Researcher: The surface to cover is a patch of strands and flanking loops on ribosomal protein L35Ae from Ascomycota.

The target sequence is MGSEKAGSGHRLYVKGRHLCHQRGKRTSNPNTSLIKIEGVDDPTAASFYFGKKVAFVYRGKKEIRGTKIRVIWGKVTRSHGNSGVVRAQFRHNLPAKSFGAMVRIMLYPSSI

The binder, a 64-residue miniprotein, starts as EEDEEERKERNLREAIMFIRFVKEILKEFGGSKKETKAFIKLYLKDFVDNEEEREIIIEIMEEE

Structure prediction before any mutation:
């Protein structure tokens, strides 16, 4: 009888990766980014995350109001392509250095 | 109608989940309690417009 961790899937967020802005380098809407969510490989699985908040957390160089830690908030809006990539609209442009960086998709509040 | 009361209850639940999320992030980044409070104050207004409600939420956070 093997030992198993109870509640190992009990997490407030799931990890994702910031791939790029929508439409690449054009002057389109740079507030929209492509996100690859861990464990999501098709558009049906991606639809679970529509409307959920996305946080990009980074450390700024200046202390602002007592902290160097910053968050750029976004929201998953729709699927992109057939590989489970999603579009997320952020309140501010993600910096170019964030390409490939981890983002966090909040699982709560749930729709149910 | 109780739409207003139901909305306030949902806002409180969302604020509590936001605070828990922030605590997890600050734990990962090595933030202090002072940095946690500053972070919450900085971004809480994006979730709660009413200043008095924000103060209540911050008081609840300090109870935990």
């Amino acid at each position: 009888m093997g030992s198993e961790k109870a509640g190992s899937g009990h997490r407030l967020y799931v990890k994702g990766r910031h791939l790029c802005h929508q439409r690449g380098k054009r002057t389109s809407n740079p507030n929209t980014s492509l996100i690859k969510i861990e464990g999501v490989d098709d558009p049906t699985a991606a639809s679970f995350y529509f409307g959920k908040k996305v946080a990009f957390v980074y450390r700024g160089k200046k202390e602002i109001r007592g902290t160097k830690i910053r968050v750029i908030w976004g929201k998953v809006t729709r699927s992109h392509g057939n590989s489970g990539v999603v579009r997320a609209q952020f309140r501010h442009n993600l910096p170019a250095k964030s390409f490939g960086a981890m983002v966090r998709i909040m699982l709560y509040p749930s729709s149910i | 109608e109780e739409d207003e009361e139901e909305r306030k209850e949902r806002n409180l639940r969302e604020a509590i989940m936001f605070i828990r999320f922030v605590k997890e992030i600050l734990k990962e980044f090595g933030g202090s309690k002072k940095e946690t409070k500053a972070f919450i104050k900085l971004y809480l207004k994006d979730f709660v417009d009413n200043e008095e409600e924000r103060e209540i939420i911050i008081e609840i956070m300090e109870e935990e």

Modeller: Every structure and effect on binding here is computed, not measured. Each mutant is compared with the parent sequence, the best binder so far. The starting design has no reliable placement on the target.

Researcher: What does Tyr43 to Asn do, in the binder's second helix?

Modeller: It is predicted to be harmless, but no real gain, so the parent sequence stays. Asn43 does rest against target Val71 and hydrogen-bond to Trp73.

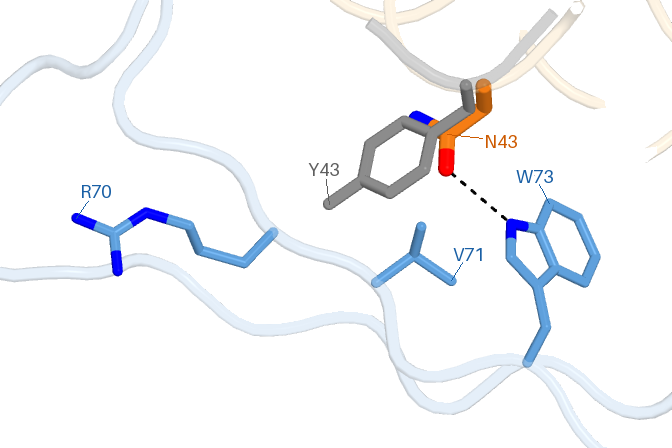
Tyr43 to Asn near Arg70, Val71 and Trp73, with the old side chain gray, the new one orange and target residues blue. Each close-up shows one of several predicted models, with close polar atoms joined by dashes; only those that persist from model to model count as bonds in the text.

Researcher: And Phe18 to Trp and Glu28 to Arg in the first helix, with Phe39 to Asn in the second?

Modeller: The combination is predicted to be harmful. Neither mutant nor parent docks convincingly, so contacts cannot say why.

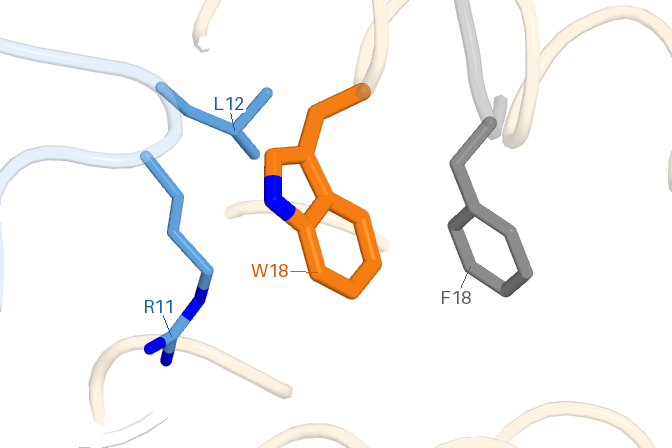
Phe18 to Trp near target Arg11 and Leu12, with the old binder overlaid on the new pose.

Researcher: What about Glu24 to Met in the first helix, with Tyr43 to Phe and Phe47 to Asp in the second?

Modeller: Harmful, by prediction. The placement remains uncertain, and no single mutation can be blamed.

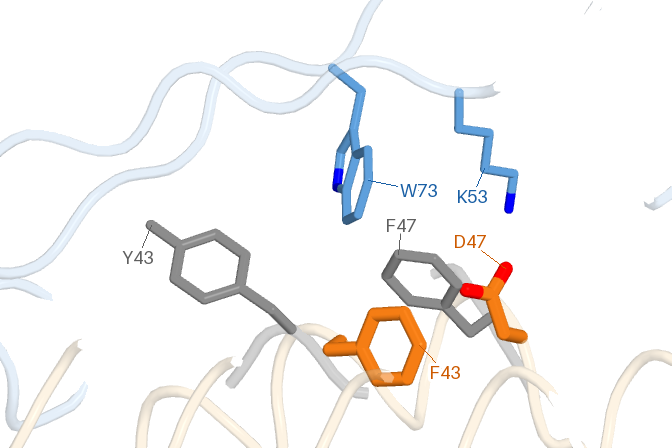
Tyr43 to Phe and Phe47 to Asp near target Lys53 and Trp73, with the old binder overlaid on the new pose.

Researcher: Phe21 to Trp, also in the first helix, with Glu24 to Leu and Phe39 to Leu?

Modeller: These are predicted to be harmful too, again without a dependable interface to interpret.

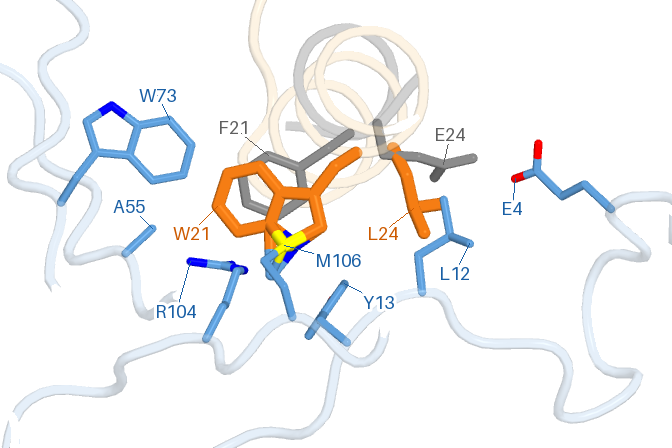
Phe21 to Trp and Glu24 to Leu near target Leu12, Tyr13, Arg104 and Met106.

Researcher: Glu24 to Trp alone?

Modeller: That mutation is predicted to be harmful, and the binder still doesn't settle. Every hydrophobic replacement of Glu24 so far has accompanied a decline, though only this one is isolated.

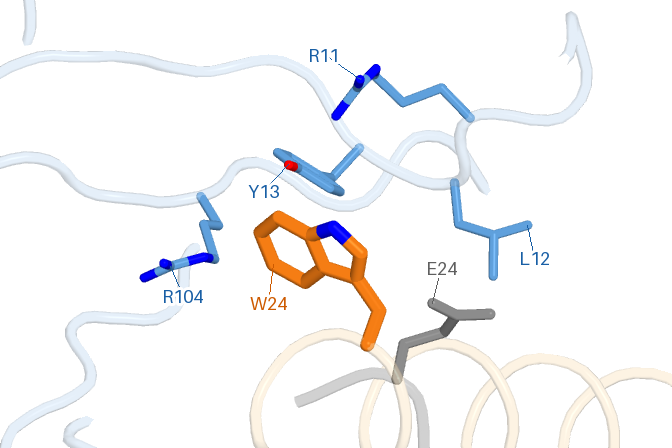
Glu24 to Trp near target Arg11, Leu12, Tyr13 and Arg104.

Researcher: How about Glu14 to Lys and Glu28 to Arg in the first helix, plus Asp46 to Glu in the second?

Modeller: The set is predicted to be harmful. Extra positive charge might suit this lysine- and arginine-rich target poorly, but there is no trustworthy pose to support that.

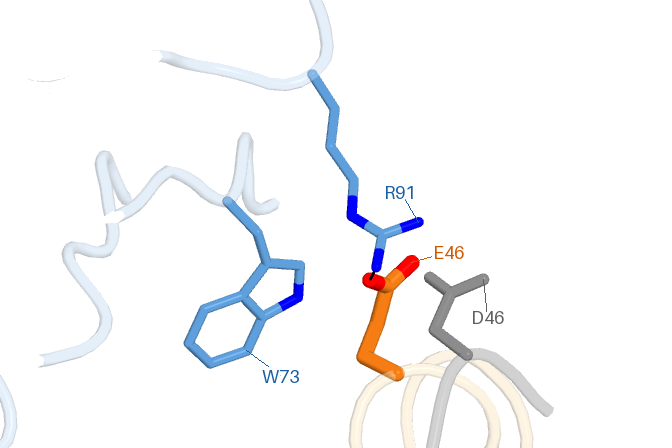
Asp46 to Glu near target Trp73 and Arg91.

Researcher: And Glu14 to Asn by itself?

Modeller: It is predicted to be helpful, and this mutant becomes the parent sequence. The binder now has a defined pose, with Asn14 against target Pro109. A shorter, neutral side chain may fit that loop more easily.

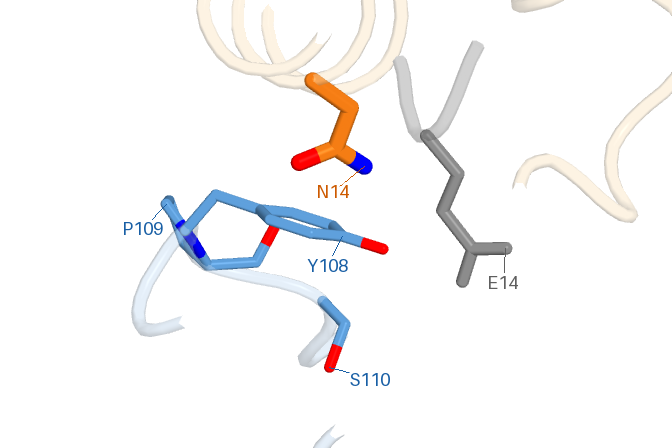
Glu14 to Asn near target Tyr108, Pro109 and Ser110.

Researcher: What of Arg13 to Lys and Ile25 to Trp in the first helix, with Leu42 to Met in the second?

Modeller: Together they are predicted to be harmful. In the parent, Arg13 has no consistent partner, while Ile25 meets target Val57 and Leu42 meets Ile64. The mutant loses its defined pose, perhaps because tryptophan is too bulky there.

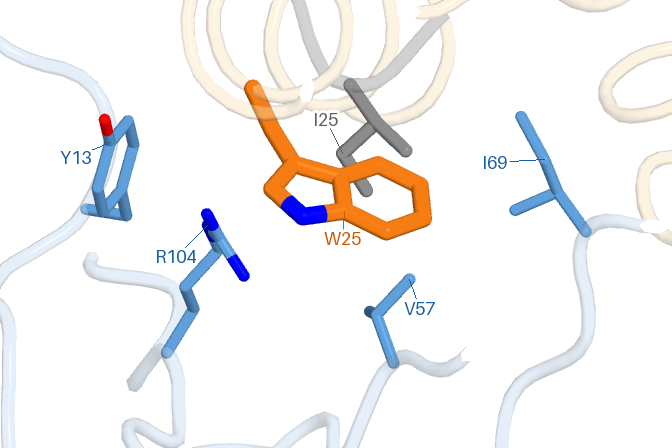
Ile25 to Trp near target Tyr13, Val57, Ile69 and Arg104.

Researcher: Lys23 to Met and Leu26 to Met in the first helix, with Tyr43 to Asn?

Modeller: This trio is predicted to be helpful, and all are carried forward. Position 23 stays off the interface, and Met26 keeps leucine's contact with target Ile69. Tyr43 lay against target Arg70 and Val71, bonding to the latter's backbone; Asn43 instead touches and hydrogen-bonds to Trp73.

Binder Met17, Glu35 and Ala38 gain contacts with target His10, Lys68 and Thr67, respectively, while Phe21 leaves Trp73 and Leu42 leaves Ile64. The binder seems to reseat itself. Asn43 alone made little difference earlier, so the credit stays shared.

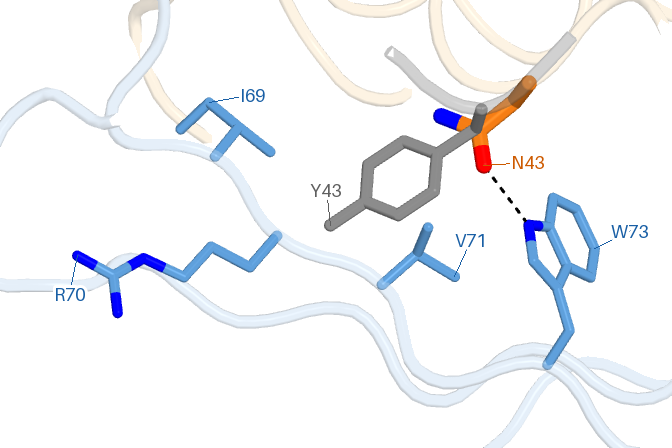
Tyr43 to Asn near target Ile69, Arg70, Val71 and Trp73.

Researcher: What does Asp46 to Val do?

Modeller: It is predicted to be harmless, leaving the parent sequence in place. Asp46's salt bridges to target Lys53 and Arg91 give way to valine packing against Lys53 and Trp73, and binder Phe47 loses touch with Lys53. Nonpolar contact may compensate for the lost charge pairs.

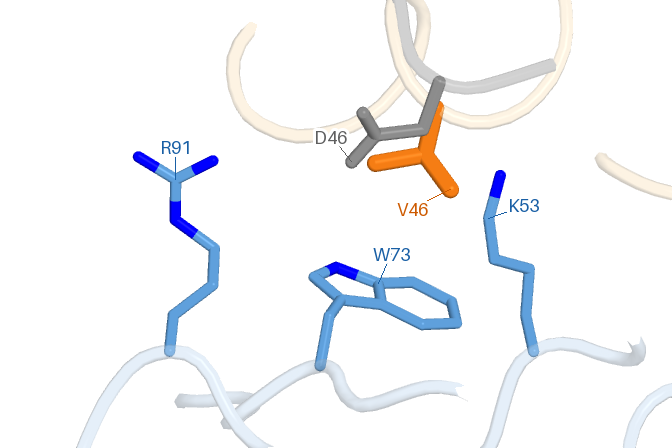
Asp46 to Val near target Lys53, Trp73 and Arg91.

Researcher: And Phe47 to Leu, with Asp49 to Glu and Asn50 to Asp in the following loop?

Modeller: The mutant is predicted to be harmful to binding. Phe47 spans target Lys53, Trp73, Met106, Tyr108 and Pro109, whereas leucine packs only against Trp73 and bonds to Lys53 through its backbone. Binder Arg10 and Arg13 also let go of the target's terminal loop. Positions 49 and 50 have no lasting contacts either way, making the lost ring the likeliest cause.

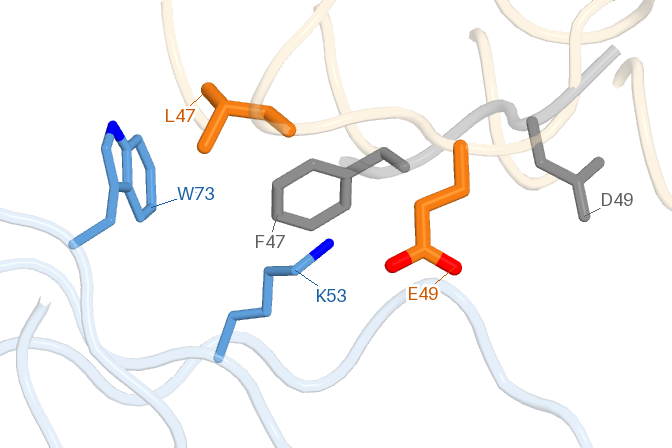
Phe47 to Leu and Asp49 to Glu near target Lys53 and Trp73, with the old binder overlaid on the new pose.

Researcher: Phe21 to Ile, Phe39 to Arg and Asp46 to His?

Modeller: These are predicted to be very harmful, and the pose becomes unreliable. Phe21 covered target Tyr13, Arg104 and Met106, and Phe39 covered Ile69 and Val71. Since valine was tolerated at 46, I suspect the lost rings, particularly with a charge replacing one on a hydrophobic patch.

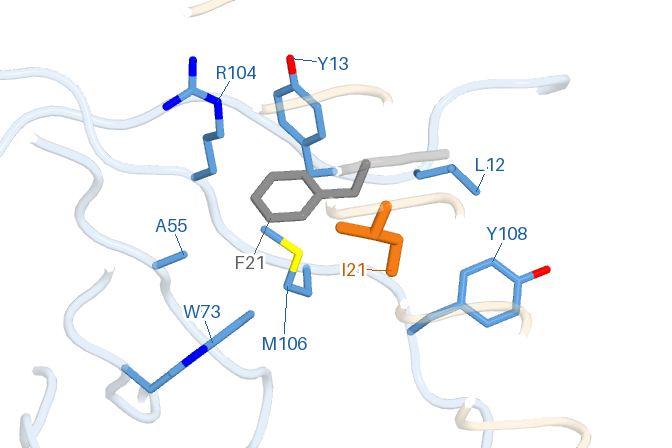
Phe21 to Ile near target Tyr13, Trp73, Arg104 and Met106.

Researcher: What about Glu1 to His at the tip, with Glu9 to Arg and Phe29 to Tyr in the first helix?

Modeller: They are predicted to be very helpful, and all enter the parent sequence. Positions 1 and 9 have no persistent target contacts, before or after. Tyr29 keeps phenylalanine's packing on target Val57, Tyr58 and Ile69 and its backbone bond to Arg59. It adds packing on Arg59 and a hydrogen bond to Val57's backbone. The hydroxyl plausibly anchors the ring, though its contribution isn't isolated.

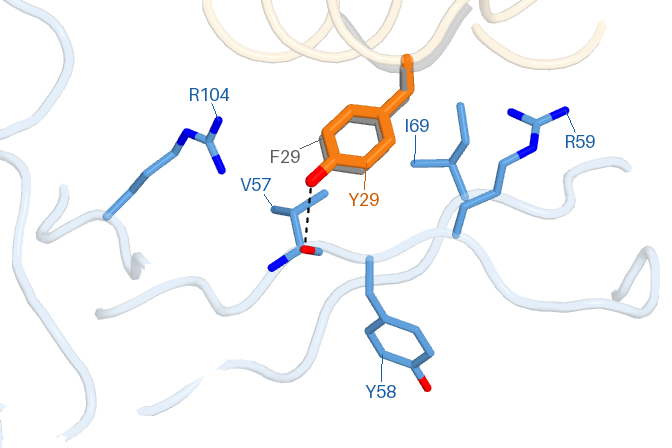
Phe29 to Tyr near target Val57, Tyr58, Arg59 and Ile69.

Researcher: Lys8 to Arg and Lys27 to Arg in the first helix, with Asp49 to Glu?

Modeller: That combination is predicted to be harmful. Positions 8 and 27 remain away from the target. Glu49, unlike aspartate, forms a salt bridge with target Lys53, but binder Asp46 loses that lysine and Phe47 loses Tyr108. The new bridge may merely displace existing contacts.

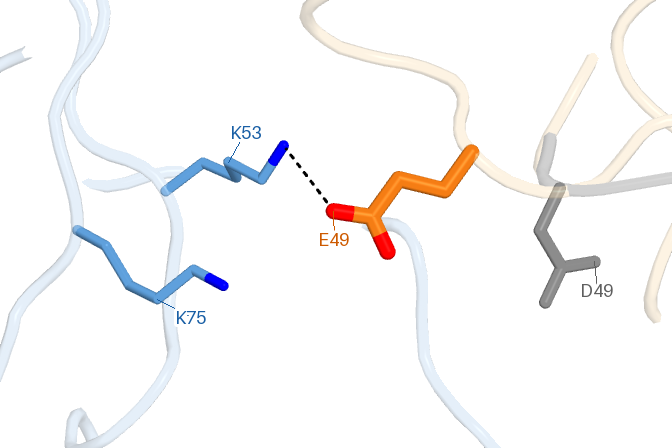
Asp49 to Glu near target Lys53 and Lys75, with the old binder overlaid on the new pose.

Researcher: And Ile25 to Val, Tyr29 to Phe and Asn43 to Phe?

Modeller: The effect is predicted to be strongly harmful. Val25 keeps target Val57 but no longer reaches Arg104. Phe29 lacks the hydrogen bond to Val57, and Phe43 only grazes Ile69, Val71 and Trp73, losing asparagine's bond. Binder Phe21 also leaves Tyr13, and Asp46 leaves Lys53. Any of these losses could contribute.

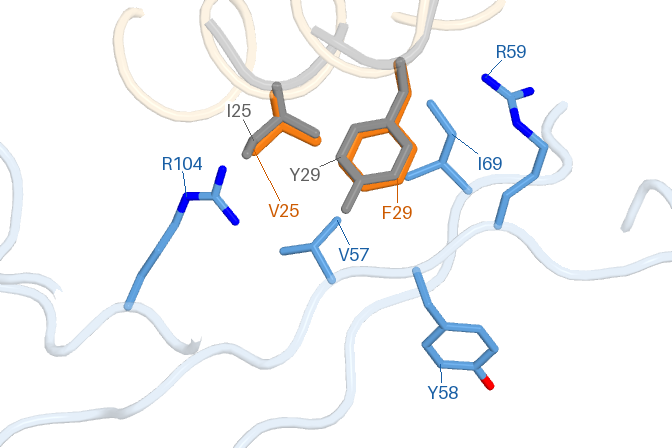
Tyr29 to Phe and Ile25 to Val near target Val57, Arg59, Ile69 and Arg104.

Researcher: Glu24 to Phe, with Glu35 to Lys and Ala38 to Phe in the second helix?

Modeller: Very harmful, the prediction says. Phe24 touches target Ala6 and Tyr13 but loses glutamate's hydrogen bond to Tyr13. Lys35 trades bonds to target Thr67 and the Lys68 backbone for a salt bridge with Glu63. Ala38 nestled against target Gly66 and Thr67, whereas phenylalanine meets Arg65. That loop may favor a small neighbor.

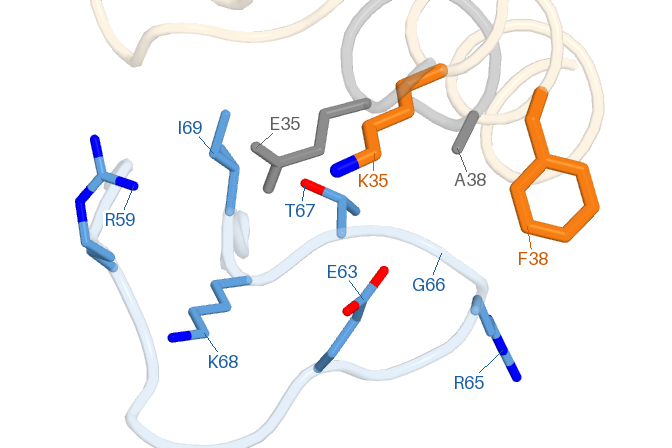
Glu35 to Lys and Ala38 to Phe near target Glu63, Arg65, Gly66, Thr67 and Lys68.

Researcher: What does Asn43 to Arg do alone?

Modeller: It is predicted to be severely harmful. Asparagine's hydrogen bond and packing with target Trp73 vanish along with any credible pose. A long, positive side chain probably fits badly here.

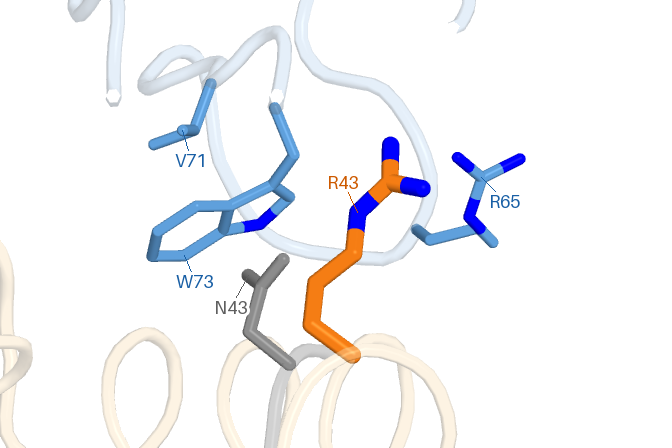
Asn43 to Arg near target Arg65, Val71 and Trp73.

Researcher: Which design is best overall?

Modeller: The one carrying His1, Arg9, Asn14, Met23, Met26, Tyr29 and Asn43. It is predicted to bind far better than the start, with a confidently modelled interface.

Its sequence is HEDEEERKRRNLRNAIMFIRFVMEIMKEYGGSKKETKAFIKLNLKDFVDNEEEREIIIEIMEEE

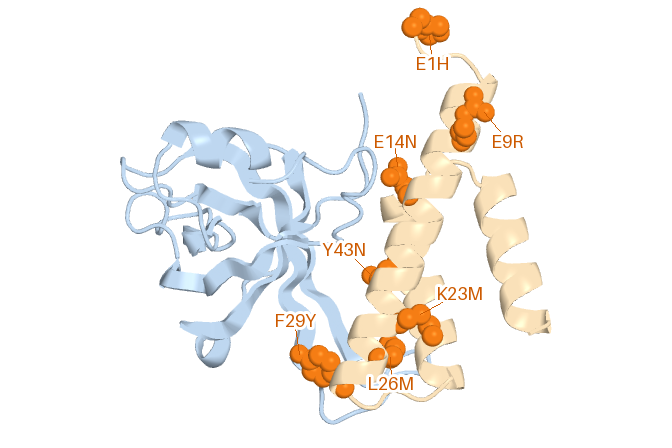
The final complex, with the target pale blue, the binder pale orange and side chains that differ from the start as orange spheres.

Researcher: What does this target want from a binder?

Modeller: The predictions favor aromatic rings at binder positions 21, 39 and 47, covering the strands around target Met106, Val71 and Trp73, with mid-sized hydrophobic residues at 25 and 26. They favor tyrosine at 29, which both packs and bonds to the target backbone, and small neutral amides at 14, beside target Pro109 and Ser110, and at 43, beside Trp73.

Around the edge, the favored design has Glu24 bonding to target Tyr13, Glu28 pairing with Arg104, and Glu35 and a small Ala38 against the Thr67 loop. Position 46 accepts aspartate or valine.

The clearest things to avoid are arginine at 43 and tryptophan at 24. On weaker evidence from combined mutations, the predictions also disfavor removing those rings, adding bulk at 25 or 38, and gaining a salt bridge at the expense of established contacts.